Nanobody substitutions against the archaeal UPF0235 protein DRN28_04125

Target sequence: MGRVEVVVKPSGKRSAVTGYDPWRGAFRVEVRAPPVKGRANSEVEEILAELLLVRRASVRVVGGATSRHKVVEVEGLSDEEISSRLKRACGEY

Starting nanobody sequence: QVQLQESGGGLVQAGGSLRLSCAASGRTFGISSMGWFRQAPGKEREFVAAIIWFNGRTYDADSVKGRFAISRDNAKNTVYLQMNSLKPEDTAVYYCAAWTGLTIDFEEDNADYWGQGTQVTVSS

Folding the sequences together gives this model.
């Protein structure tokens, strides 16, 4: 199981990964969901599942459930696989 | 800046097939996904299909699911829309669109680039 950190902007106009913050070591994620407990986390999980080509059930927010800075666990991918795929997709390398 | 050029539209009988192409040129390195919208006379523009560039995941509107397939050719910066089992209701101008963010919701208002459109007419 791999882990990735994200910083979430709730109540946005899109469901997207918008970049990488090297200072925080986290990907920036915009969600449409309001900052209501559980709604933003579910959307983060869906965004990552779709972008990483894994089952929705394989992705769970495991840290920072009530915080904008979250830890997400991905079954079937290593930390390095998750990070490299998302960084390359964002134009980061 | 990016230019999108559609081709492959035309007139076809119901039940027939067409393949649309959209070639991207210019400063394309920032494009993360490409897709298709369509607009029939007197109707609002609606989403048809999209593909995420780096992983190849596709999205289809319910009205075309099972009949249309989007695909890509990375070497040519080109996406294709294979349109099978065409119906008169598919008659529209088809527009290519491109997004620069890694989005999974392909909102018309968030598209960064548009083609000029290609007419598809399906006769009954």
């Amino acid at each position: 199981m791999g882990r990735v950190e994200v910083v979430v902007k709730p109540s946005g106009k899109r469901s997207a990964v918008t970049g990488y913050d090297p200072w925080r070591g986290a990907f920036r994620v915009e969600v449409r969901a309001p900052p209501v407990k559980g709604r933003a986390n579910s959307e983060v999980e869906e965004i990552l599942a779709e972008l990483l080509l894994v089952r929705r059930a394989s992705v769970r927010v495991v840290g920072g459930a009530t915080s904008r800075h979250k830890v997400v666990e991905v079954e079937g991918l290593s930390d390095e696989e998750i990070s490299s795929r998302l960084k390359r997709a964002c134009g980061e390398y | 800046q990016v230019q999108l050029q559609e081709s492959g539209g035309g007139l076809v009988q119901a039940g027939g097939s067409l393949r649309l192409s959209c070639a991207a040129s210019g400063r394309t390195f920032g494009i993360s996904s490409m897709g298709w919208f369509r607009q029939a006379p007197g109707k609002e523009r609606e989403f048809v299909a999209a593909i995420i560039w780096f992983n190849g995941r596709t999205y289809d509107a319910d009205s075309v699911k099972g009949r249309f397939a989007i695909s890509r050719d990375n070497a040519k910066n080109t996406v294709y829309l294979q349109m099978n089992s065409l119906k008169p209701e598919d008659t529209a101008v088809y527009y290519c669109a491109a997004w620069t963010g890694l989005t999974i919701d392909f909102e018309e208002d968030n598209a960064d680039y548009w083609g000029q459109g290609t007419q598809v007419t399906v006769s009954s």

All structures and binding outcomes here are computed predictions, with no experiment behind them.

1. I52L alters a CDR2 residue that only grazes target L51 (numbering runs sequentially along each chain). The substitution is predicted to weaken binding, so the starting design remains the current lead. The variant has no reliable pose, and the faint original contact does not explain the loss.

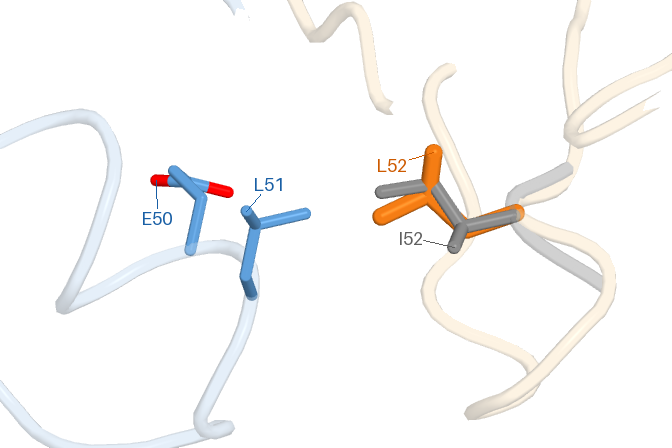
I52L near target E50 and L51, with the old side chain gray, the new one orange and target residues blue. In every panel, a dashed line is a polar contact in that particular model; the text counts only contacts that most of the models share.

2. L102G removes a CDR3 side chain that rests against target V17, A89 and C90, at a position with a backbone hydrogen bond to V17. Judged against the current lead, the variant's predicted hold is firmer, and it becomes the lead. G102 keeps only the backbone bond. Leucine may have crowded a spot where the two main chains need to lie close.

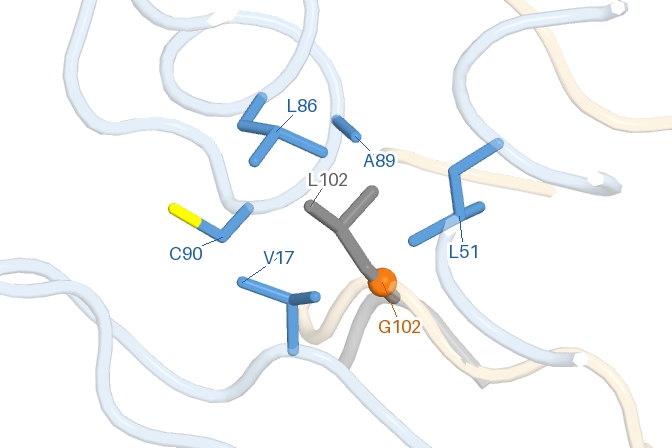
L102G with target V17, L51, A89 and C90.

3. F29Q, N55Y and R57H come together. F29 in CDR1 brushes target Y93. In CDR2, N55 hydrogen-bonds to the backbone of target E50 and L51, R57 forms a salt bridge with E50, and both touch target L53. If these substitutions were made, binding would probably be severely compromised, so none is kept. Q29 has no lasting contact, Y55 bonds to the backbone of target R85 instead, H57 trades the salt bridge for a hydrogen bond, and binder F54 leaves target A89. The disturbed CDR2 contacts are a likely cause, though no single substitution can be blamed.

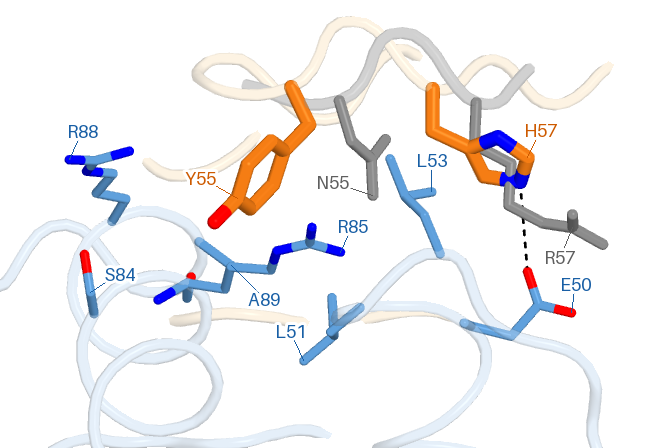
N55Y and R57H with target E50, L51, L53, R85 and A89.

4. G102K puts a long, charged side chain on the CDR3 glycine that pairs with the backbone of target V17. The binder ends up binding far worse in the prediction, and glycine stays. No dependable pose emerges. As with leucine, lack of room is plausible, and the charge may add to the cost.

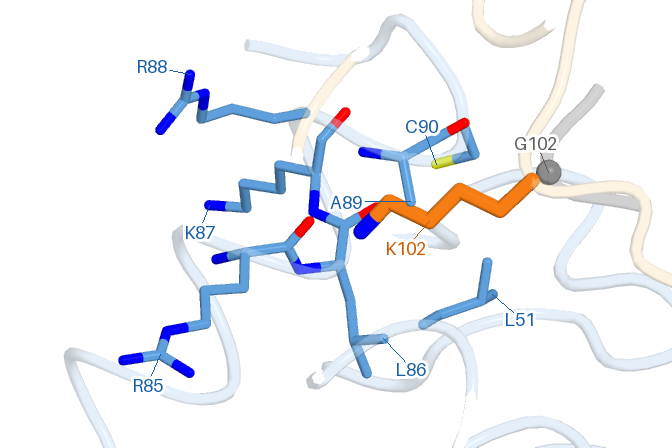
G102K laid onto the earlier design's pose, with target L51, L86, A89 and C90.

5. I104A shortens a CDR3 residue that nestles against target S15 and helix residues E46, I47, E50 and L51, and pairs with the S15 backbone. It pushes predicted binding downward and is dropped. A104 touches only target E50, and binder D105 loses part of its hold on target R14 and S15, although binder T103 gains contact with target A16. Alanine is probably too small to fill the space beside the helix.

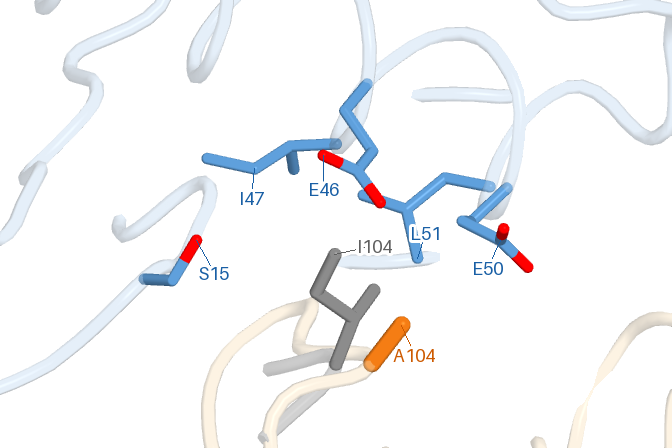
I104A with target S15, E46, I47, E50 and L51.

6. F54Q replaces a CDR2 ring lying against target L51, R88 and A89. It is expected to weaken binding, and the lead stands. Q54 still reaches R88 and A89 but loses L51, while binder T103 and D105 lose hydrogen bonds to target S15. A polar amide likely covers this largely nonpolar patch less well.

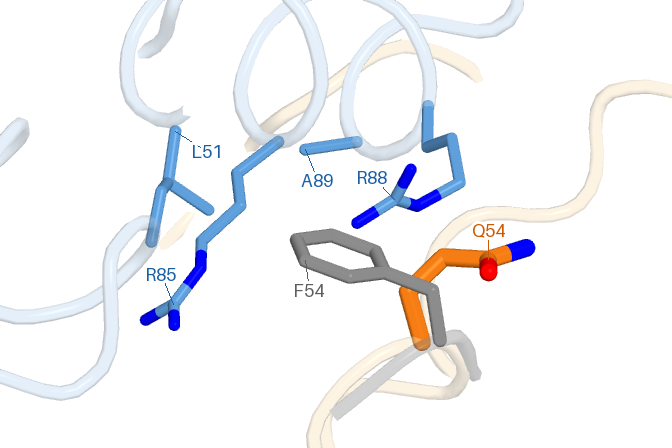
F54Q with target L51, R85, R88 and A89.

7. N55T, G102L and I104T alter residues that bond to the target backbone: N55 at E50 and L51, G102 at V17, and I104 at S15, where it also meets the helix. Against the current lead, the variant's modelled hold is far looser, and it is discarded. It has no trustworthy pose. Leucine at 102 has already fared worse than glycine, but the share due to either threonine is unknown.

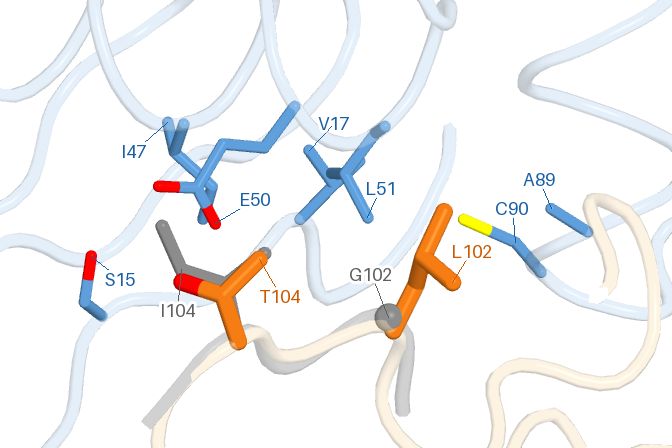
G102L and I104T with target S15, V17, I47, E50, L51 and A89.

8. N55D, D105N and N110D rearrange charge in CDR2 and CDR3. N55 bonds to the backbone of target E50 and L51, D105 engages target R14, S15 and R32, and N110 bonds to the backbone of target K13. With these substitutions, binding would probably be compromised, so the lead is unchanged. D55 and N105 scarcely reach the target, and binder T103 and I104 lose their bonds to S15. New salt bridges, from binder D110 to R32 and binder D112 to R14, apparently do not compensate. One possible factor is that aspartate cannot donate hydrogen bonds to backbone carbonyls as asparagine can.

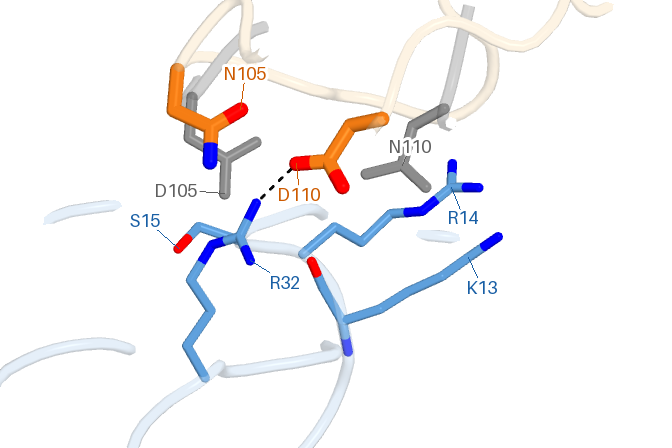
D105N and N110D with target K13, R14, S15 and R32.

9. I104S puts a small polar residue where isoleucine sits between target S15 and the helix carrying I47 and L51. The binder is predicted to end up binding worse, and I104 stays. S104 hydrogen-bonds to target E50, but the backbone pairing with S15 goes, as does the salt bridge from binder R57 to E50. Together with I104A, this suggests that the position needs nonpolar bulk.

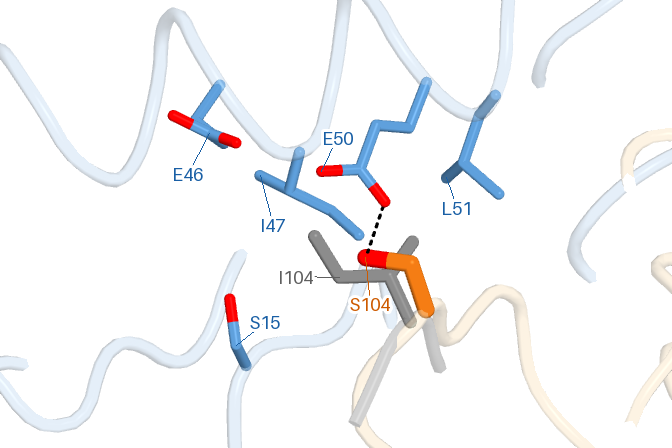
I104S with target S15, E46, I47, E50 and L51.

10. E107L removes the charge from a CDR3 residue that lies along target R32 and forms a salt bridge with it. Basically, this moves predicted binding nowhere, and it is not adopted. L107 still leans on R32, while binder D105 loses a hydrogen bond to target S15. The bridge seems dispensable, perhaps because D105 also pairs with R32.

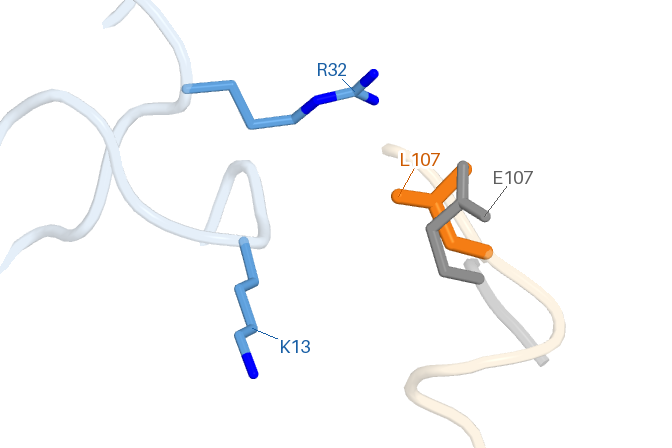
E107L with target K13 and R32.

11. G101V adds a branched side chain to a CDR3 position that only skims target V17 and A89. It is predicted to strengthen binding and is carried forward. V101 settles against target T18, and binder S32 in CDR1 gains a hydrogen bond to the backbone of A89, though binder D105 loses its bond to the target S15 side chain. Valine probably covers unused strand surface and may also steady the loop in an extended shape.

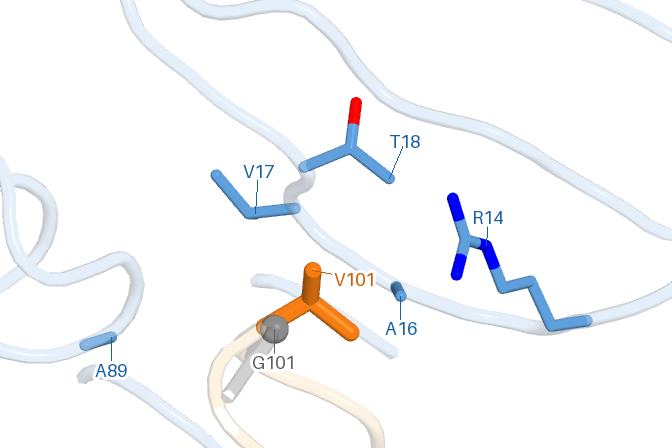
G101V with target R14, A16, V17, T18 and A89.

12. E107D shortens the acidic side chain that touches and pairs with target R32. Judged against the current lead, the computed hold is neither firmer nor looser, so E107 stays. D107 keeps the salt bridge without the packing, which suggests that the extra length contributes little.

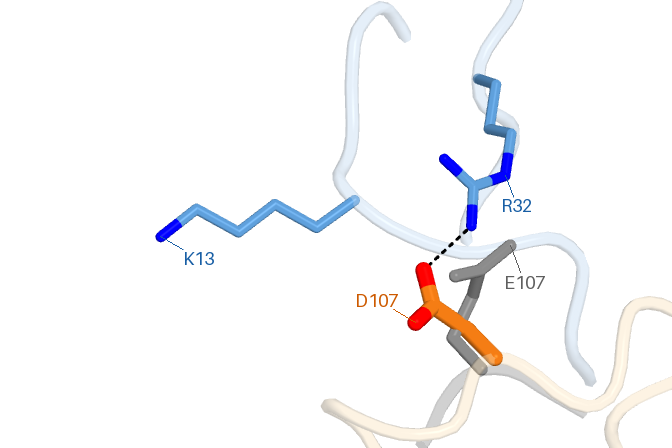
E107D with target K13 and R32.

13. D105N neutralizes a CDR3 residue that contacts target R14 and S15, bonds to the S15 backbone and forms a salt bridge with target R32. If it were made, binding would probably be about the same, and the lead keeps D105. N105 loses the bridge, retains the other contacts and adds a hydrogen bond to the backbone of target K13. The exchange may roughly balance, so this substitution alone is unlikely to explain trial 8.

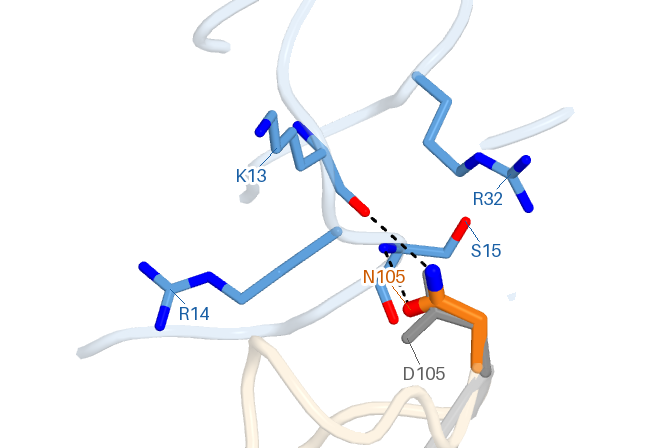
D105N with target K13, R14, S15 and R32.

14. E107I swaps the glutamate paired with target R32 for a branched nonpolar residue. The binder is expected to bind about as well as before, and the lead is retained. I107 hardly reaches R32, and binder D105 loses its bridge to R32 too. Charge pairing with this arginine therefore appears to add little.

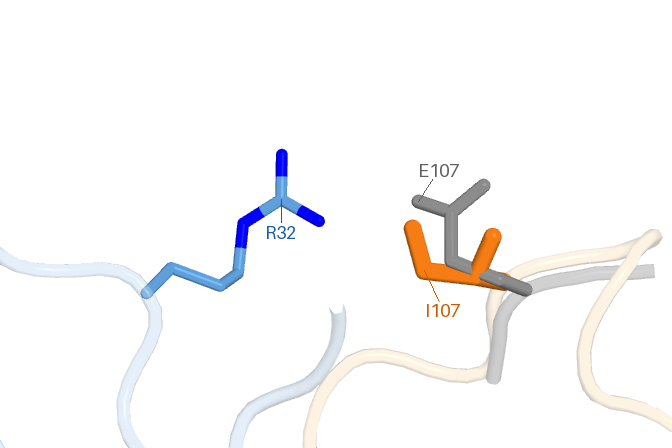
E107I with target R32.

15. I52H, W53L and E107D are combined. In CDR2, I52 grazes target E50 and L51 and W53 has no persistent contact, while E107 in CDR3 pairs with target R32. The set pushes predicted binding upward and becomes the current lead. H52 still only grazes the same residues, binder L53 has no stable contact, and D107 keeps the bridge. These contacts do not explain the gain. E107D was neutral alone, which hints at an indirect effect of the CDR2 pair, but neither member can be credited separately.

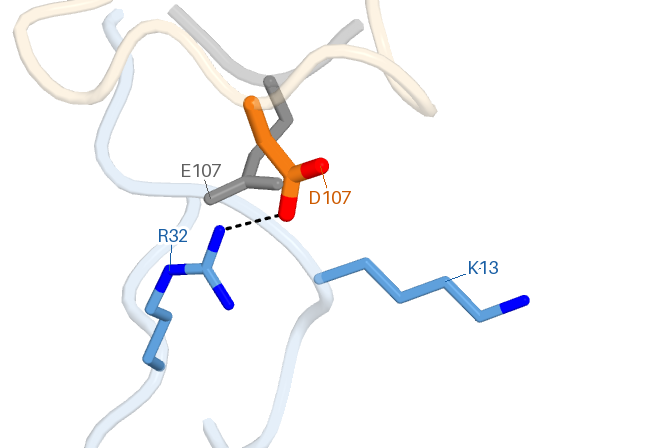
E107D with target K13 and R32.

16. R57M, G102S and D107K span CDR2 and CDR3. R57 touches target L53 and forms a salt bridge with target E50, G102 now pairs with the backbones of target V17 and A89, and D107 bridges to target R32. Together the substitutions are predicted to weaken binding greatly, and they are dropped. M57 retains only the L53 contact, S102 keeps the V17 bond while pressing against target L51 and A89, and K107 brings a positive charge close to R32. Binder N55 also loses its hydrogen bonds to the target backbone. Lost polar contacts, crowding and repulsion could all contribute.

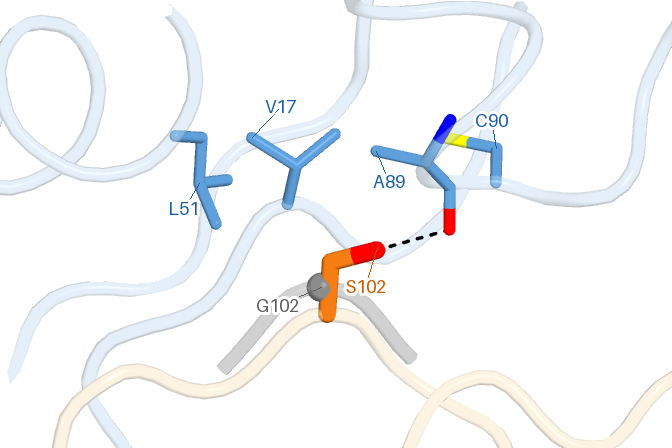
G102S with target V17, L51, A89 and C90.

17. F54Y adds a hydroxyl to the CDR2 ring that covers target L51, R88 and A89. Compared with the current lead, the variant's predicted hold is looser, and F54 stays. Y54 keeps those contacts and adds a hydrogen bond to the L51 backbone, so the contacts do not account for the loss. Stripping water from the hydroxyl may cost more than the bond returns.

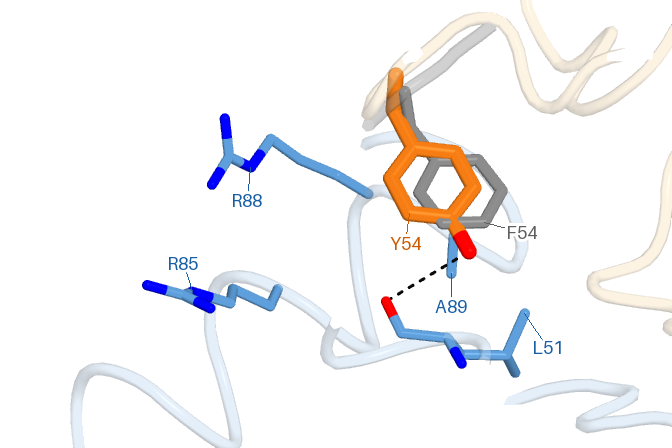
F54Y with target L51, R85, R88 and A89.

The best design overall comes from trial 15. It carries I52H, W53L, G101V, L102G and E107D, has a confidently modelled interface, and is predicted to bind far better than the starting design.

Final sequence: QVQLQESGGGLVQAGGSLRLSCAASGRTFGISSMGWFRQAPGKEREFVAAIHLFNGRTYDADSVKGRFAISRDNAKNTVYLQMNSLKPEDTAVYYCAAWTVGTIDFDEDNADYWGQGTQVTVSS

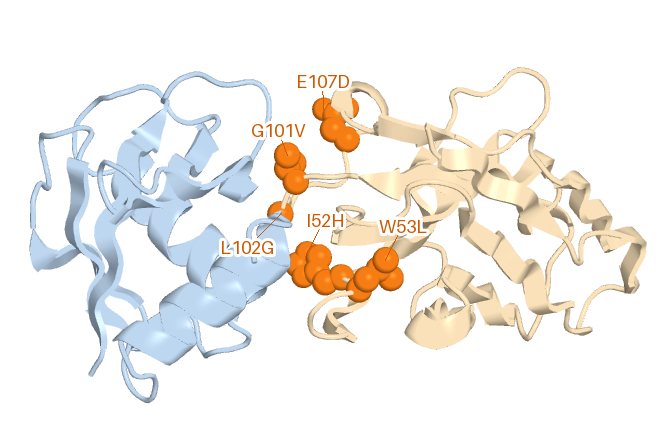
The whole final complex, with the target pale blue, the binder pale orange and side chains that differ from the start as orange spheres.

The predictions favor a binder whose CDR3 runs along target S15 to T18 and pairs with it backbone to backbone. Within that loop they favor valine at 101 to cover target T18, glycine at 102 to allow a close approach, and the nonpolar bulk of isoleucine at 104 against target I47, E50 and L51. Leucine or lysine at 102 and alanine or serine at 104 all fare worse.

In CDR2, the predictions prefer phenylalanine at 54 to either glutamine or tyrosine over target L51, R88 and A89. They also support keeping binder N55 for its hydrogen bonds to the target backbone and binder R57 for its salt bridge with target E50, although both were only changed in combinations. Binder Y59 also bonds to E50 but is untested. Histidine at 52 and leucine at 53 are favored only as part of a set, while leucine at 52 is disfavored.

Near target R32, the predictions tolerate a neutral residue at binder position 105 or 107. A positive charge at 107 is suspect, though it appears only alongside other substitutions. Above all, they favor avoiding changes that gain a new salt bridge or hydrogen bond at the expense of backbone pairing or nonpolar fit.